Substitutions in a minibinder designed against molybdopterin synthase catalytic subunit 1

Target, molybdopterin synthase catalytic subunit 1 from Actinomycetes: MTSDDPIRLLALRETPLSVDEVHRAVADDAAGGTVLFVGSVRDHDGPTVEGADRAAVTSLEYSAHPTAEAELRRVAADVVAEFPGCALAATHRLGRLAVGDLAVVVAVSAAHRGEAFAASRRLIDDLKRRVPIWKHQRFADGSEEWVGAGVGCSAPTAPVA

Starting binder, 93 residues: SRPLTRKEYFYKLMDTRILISKIMFKILDEVPKEKKEIRRLLREIEKLKRQVKKTEREAKKAGKLTRLMKSFVKHQMKEGRQLQRYLEALLKQ

The predicted pose of the binder on its target:
Amino acid sequence: MTSDDPIRLLALRETPLSVDEVHRAVADDAAGGTVLFVGSVRDHDGPTVEGADRAAVTSLEYSAHPTAEAELRRVAADVVAEFPGCALAATHRLGRLAVGDLAVVVAVSAAHRGEAFAASRRLIDDLKRRVPIWKHQRFADGSEEWVGAGVGCSAPTAPVA
Amino acid sequence: SRPLTRKEYFYKLMDTRILISKIMFKILDEVPKEKKEIRRLLREIEKLKRQVKKTEREAKKAGKLTRLMKSFVKHQMKEGRQLQRYLEALLKQ
Repeated sequence: MTSDDPIRLLALRETPLSVDEVHRAVADDAAGGTVLFVGSVRDHDGPTVEGADRAAVTSLEYSAHPTAEAELRRVAADVVAEFPGCALAATHRLGRLAVGDLAVVVAVSAAHRGEAFAASRRLIDDLKRRVPIWKHQRFADGSEEWVGAGVGCSAPTAPVA
Repeated sequence: SRPLTRKEYFYKLMDTRILISKIMFKILDEVPKEKKEIRRLLREIEKLKRQVKKTEREAKKAGKLTRLMKSFVKHQMKEGRQLQRYLEALLKQ
């Protein structure tokens, strides 16, 4: 029975994501806590971008490797193994997005809120690190940026003398 | 064999990007200490950079190279060079 599976929903979609769908997927009468994470497209994005006065984002697109669904399932499996008793769901948008569109929706439910928070953090971090999805951004000044699997996954810079 | 599509060429570029990412995460998880391992990683990165350029050339010859692919190649090459510089600096310590 799929209702006994703690991995309730995993999807990569080229259509708009639904917060309600993901929230309902982890519903459990025994759950005392549910954590919901919603990542949206903003008109400026770059907490780690040098040159804080960069021009506004004019286009944003997510592309995924064909193994991305399998990797997402492996990430989910690792999380439920580390946090037995949690249920989880994760959806990620692919293709072109507009400012304000939902890029990712994740939910985790658990008997207690502490476990729900811990498992959700692990799921979000590992999704960003391991699942081969890349974001391409173009800016009004014509410049471009790629952000790959895992936020902050840039090659290290040479040590300063 | 049948010709590859634009999407399939992009997937081949992504294959190489995944391998570069694995090297990067290995280094971030545990900085290599032995010069032999550092040199091995440098050779692996160079091999991956050559594969990226080979895939780009094949896609171009086939008339399948898109602007998005060219942008992806440029950023892969930049990241590969940064990673090599980091490893080269470690060899000098």

The site comprised target strand residues, including S63, W134, E144 and W146, the loop residues H65 and P66, the helical residue R129, and a C-terminal stretch around P156. The binder met it with helices 1 and 3. All structures and outcomes were computed, and none was measured in an assay. Each variant was made from and compared with the reference, meaning the best design up to that point.

The first substitution, M24F, replaced a helix 1 methionine that lay against target C153, S154, A155 and P156. When it was introduced into the starting design, predicted binding was weakened. F24 kept only the P156 contact, the pose shifted, and binder F10, F25 and F72 each lost a contact. The rigid ring probably fitted less well than the flexible methionine.

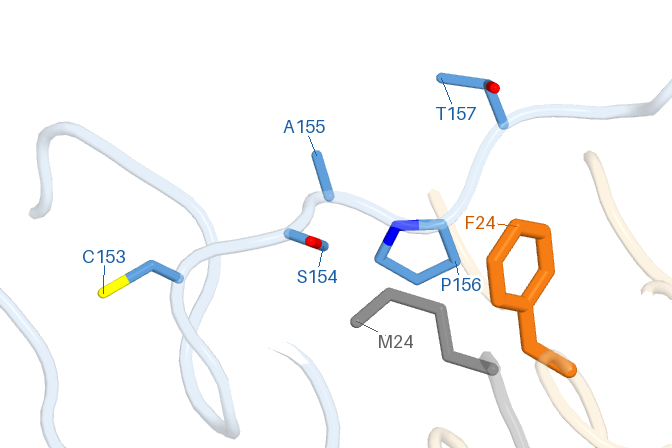
M24F beside target C153 to T157, with the old side chain in gray, the new one in orange and target residues in blue. Each close-up shows one of several predicted models, with close polar atoms joined by dashes; a bond that most other predictions lack is treated as absent in the text.

Y86L replaced a helix 3 tyrosine that rested on target P156, A158 and P159. With it in place, the modelled engagement of the target was worse. L86 only grazed P156, and binder M24 and Q82 lost contact with target A155. Aromatic rings stack well on prolines, and leucine likely offered too little surface.

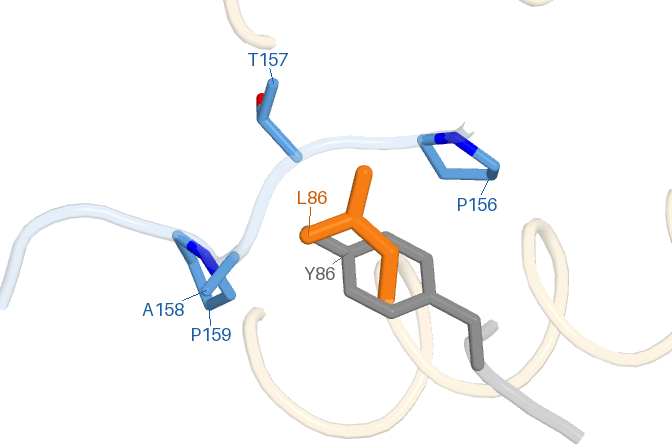
Y86L with target P156, T157, A158 and P159.

S71V altered a helix 3 serine that was hydrogen-bonded to target E144 and W146. The variant was predicted to bind less strongly than the reference. V71 packed against target E145 and W146, with contacts both gained and lost elsewhere. The new packing apparently did not make up for the hydrogen bonds of the serine.

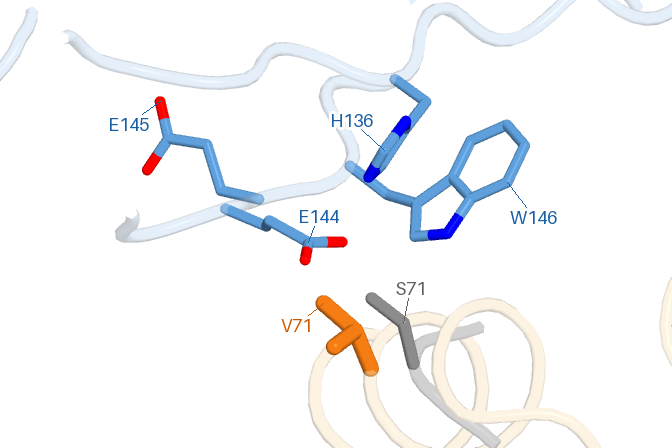
S71V with target H136, E144, E145 and W146.

M14N changed a helix 1 methionine nestled among target S63, A64, H65 and W134. For predicted binding, it was severely harmful. The variant could not be placed reliably on the target, so its contacts were unknown. A short, polar amide probably could not replace the long nonpolar chain in this patch.

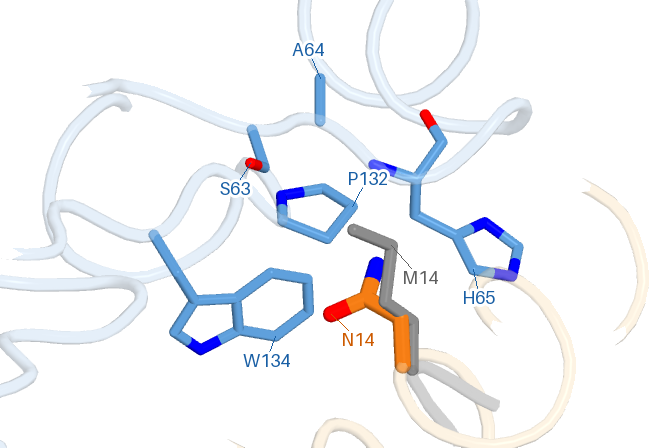
M14N laid onto the earlier design's pose, with target S63, A64, H65, P132 and W134.

S21E lengthened a helix 1 residue that had no consistent target contact. The variant performed better than the reference in the prediction. E21 hydrogen-bonded to target W134 and packed against it, although binder A89 lost contact with target P159. Glutamate probably had the reach to accept a bond from the indole NH. This variant became the reference.

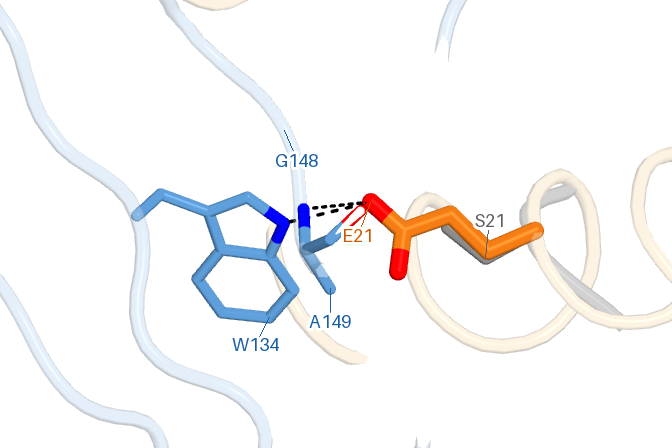
S21E with target W134, G148 and A149.

E21D kept the charge but shortened the side chain bonded to target W134. When it was introduced, computed binding was weakened. D21 scarcely reached W134, the hydrogen bond was gone, and binder F10 lost contact with target S63. Negative charge alone thus seemed insufficient without the length to position it.

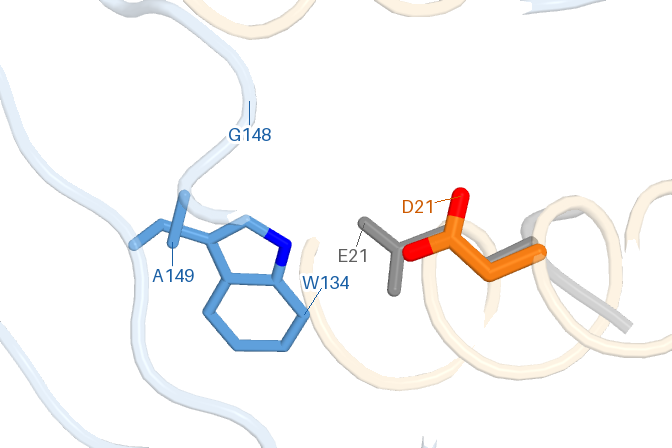
E21D with target W134, G148 and A149.

F25L replaced a helix 1 phenylalanine that contacted target R129 and C153. With leucine in place, the target was predicted to be engaged less well. L25 retained C153 but lost R129, and the salt bridge from binder D29 to R129 also disappeared, as did the contact of binder L83 with target A155. The flat ring may have helped to position the arginine.

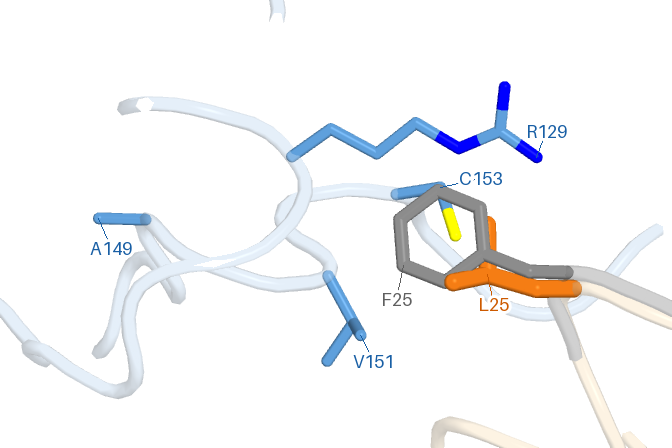
F25L with target R129, A149, V151 and C153.

Y86W enlarged a ring that, in this reference, lay on target P156 and T157. The variant was expected to bind about as strongly as the reference. W86 met target P156 and P159, while binder Q82 lost its packing and hydrogen bond with target A155. The indole probably preserved stacking on proline, but it was not carried forward.

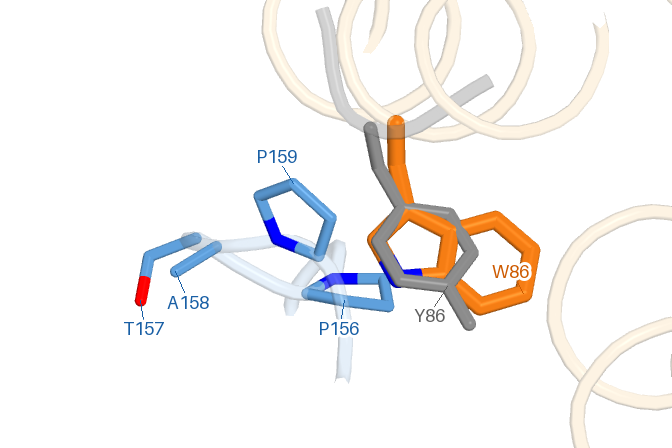
Y86W with target P156, T157, A158 and P159.

F25I put a β-branched side chain in place of the ring touching target R129 and C153. For modelled binding, it was harmful. I25 kept R129 and lost C153, the reverse of leucine. The two results suggested that hydrophobicity was not enough here and that the size or flatness of the ring mattered.

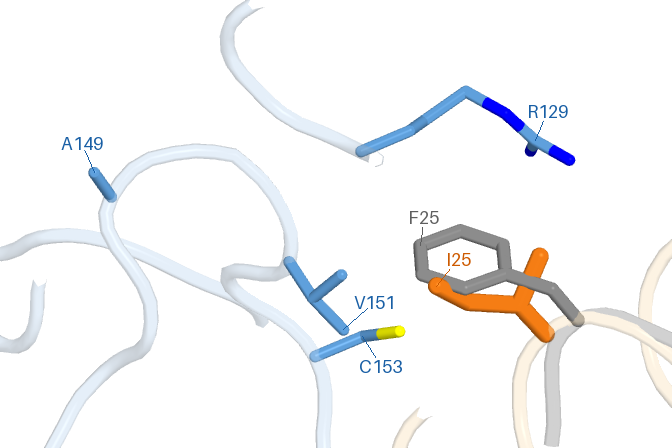
F25I with target R129, A149, V151 and C153.

R85F replaced a helix 3 arginine that only brushed target A158. In the prediction, the variant performed on par with the reference. F85 made similarly marginal contact, so the position probably lay too near the edge of the interface for a ring to help. Arginine was retained.

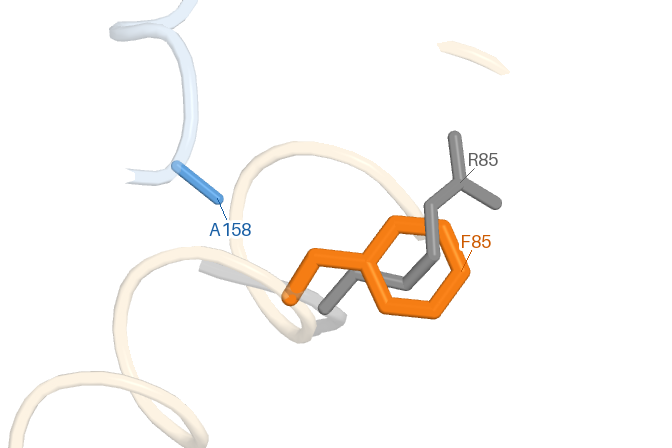
R85F with target A158.

R17Q removed the charge from a helix 1 residue that leaned on target W134. When it was introduced, predicted binding improved. Q17 still packed against W134 and no other change in contacts stood out, so the contacts did not explain the gain. A smaller, neutral side chain may simply have been easier to accommodate. S21E+R17Q became the reference.

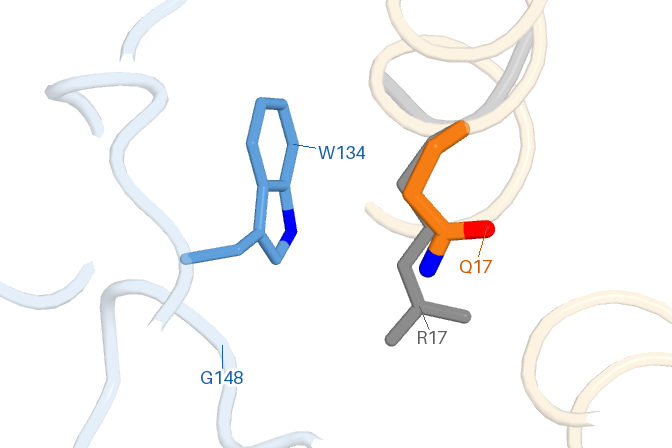
R17Q with target W134 and G148.

L28K placed a charge where a helix 1 leucine touched target P156. With it in place, the target was engaged about as well in the model as by the reference. K28 gave up that packing and hydrogen-bonded to the backbone of target S154. The two interactions may have been of similar value, and leucine was kept.

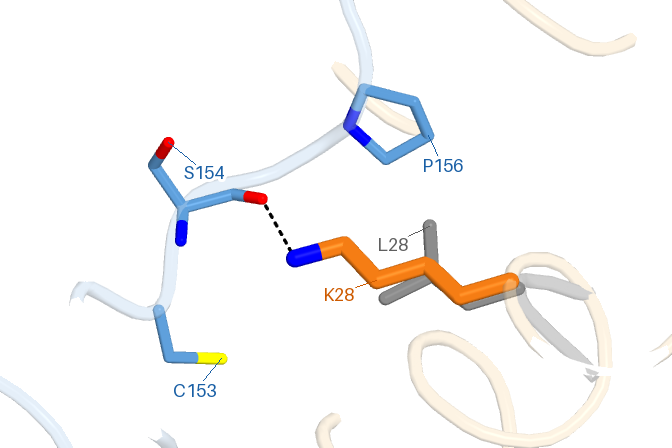
L28K with target C153, S154 and P156.

E21I exchanged the glutamate bonded to target W134 for a nonpolar residue. The variant was predicted to bind less strongly than the reference. I21 packed against target W134 and A149 without the hydrogen bond, and binder I18 lost its W134 contact, although binder L28, R67 and S71 gained contacts. Together with serine and aspartate, isoleucine pointed to a need for a hydrogen-bond acceptor with sufficient reach.

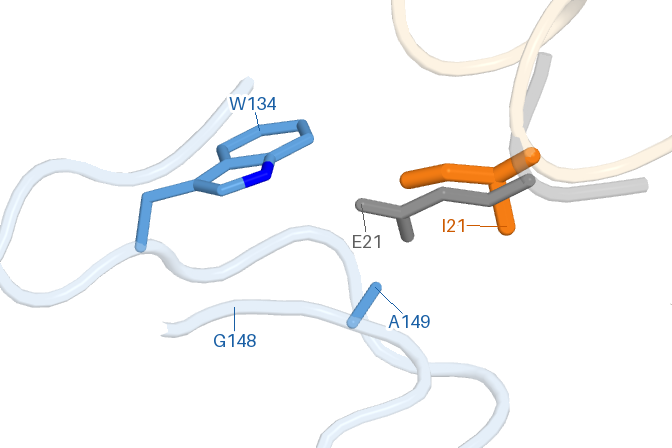
E21I with target W134, G148 and A149.

F25Y added a hydroxyl to the ring that, in this reference, lay against target R129. For computed binding, it was inconsequential. Y25 contacted both R129 and C153 of the target, and binder Y86 and L90 gained contacts on the target's C-terminal stretch. The result was consistent with a preference for an aromatic ring, and phenylalanine stayed.

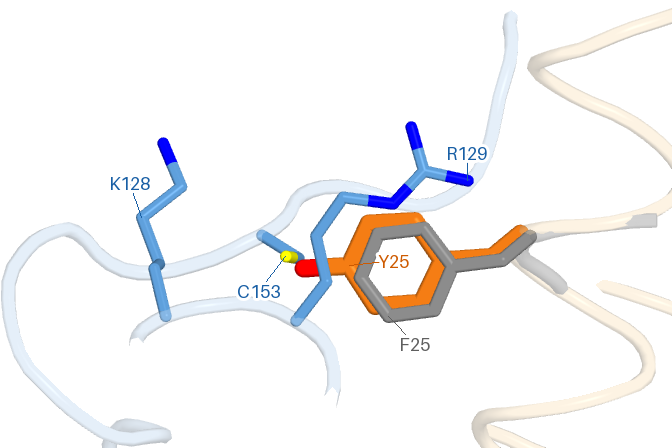
F25Y with target K128, R129 and C153.

Q82K changed a helix 3 glutamine that sat against target A155. The variant's predicted performance matched that of the reference. K82 kept the contact and hydrogen-bonded to the A155 backbone, while binder Y86 gained target T157 and P159. The new bond may have been worth little in competition with water, and the substitution was not adopted.

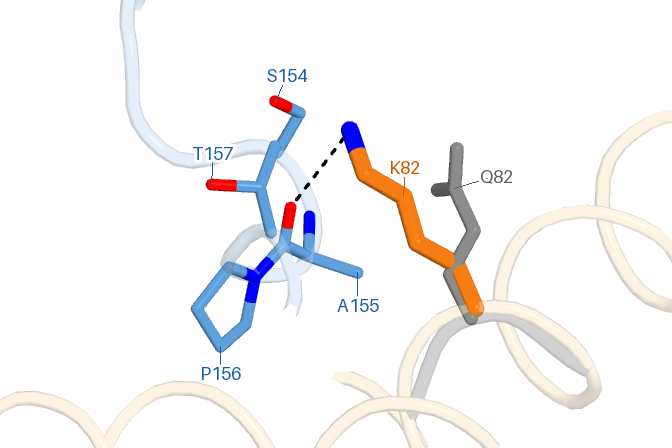
Q82K with target S154, A155, P156 and T157.

Y86F removed the hydroxyl from the tyrosine, which now contacted target P156 and A158. When it was introduced, predicted binding was left essentially unchanged. F86 lay along target P156, T157 and P159. Since tryptophan had also been tolerated and leucine had not, the ring appeared to matter more than the hydroxyl. Tyrosine was retained.

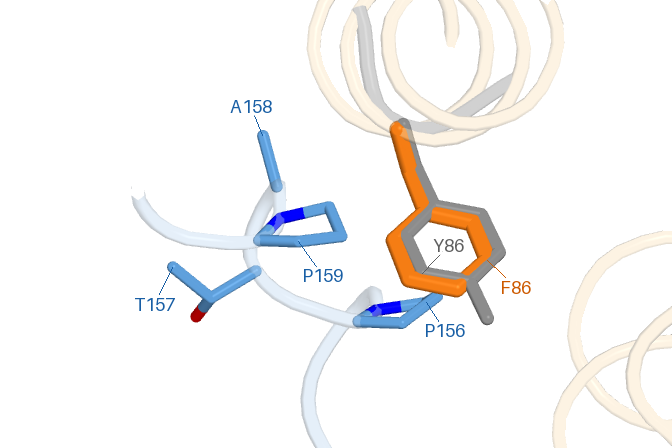
Y86F with target P156, T157, A158 and P159.

The best design overall was S21E+R17Q. Its interface was modelled with confidence, and its predicted binding was far better than that of the starting design.

Final binder: SRPLTRKEYFYKLMDTQILIEKIMFKILDEVPKEKKEIRRLLREIEKLKRQVKKTEREAKKAGKLTRLMKSFVKHQMKEGRQLQRYLEALLKQ

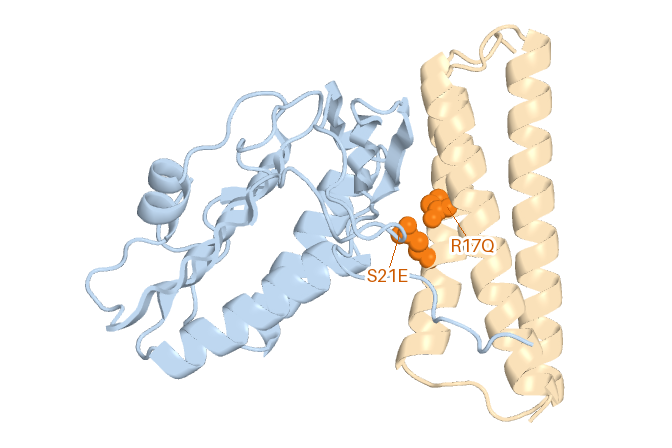
The final complex, with the target in pale blue, the binder in pale orange and the side chains of S21E+R17Q as orange spheres.

Overall, the predictions favored a binder whose helix 1 surrounded target W134, with methionine at position 14, glutamine rather than arginine at 17, and a glutamate at 21 long enough to form a hydrogen bond. They also favored a flexible methionine at binder position 24, phenylalanine or tyrosine at 25 against target R129, serine at 71 bonded to target E144 and W146, and an aromatic ring at 86 on target P156. Binder I18, L68, F72 and H75 packed around the two target tryptophans, and binder D29 formed a salt bridge with target R129, but these positions were not varied. Binder positions 28, 82 and 85 each tolerated the one alternative tried, without gain. The predictions argued most strongly against a short polar residue such as asparagine at 14, and also against phenylalanine at 24, shorter or nonpolar residues at 21, valine at 71, and aliphatic replacements for the rings at 25 and 86.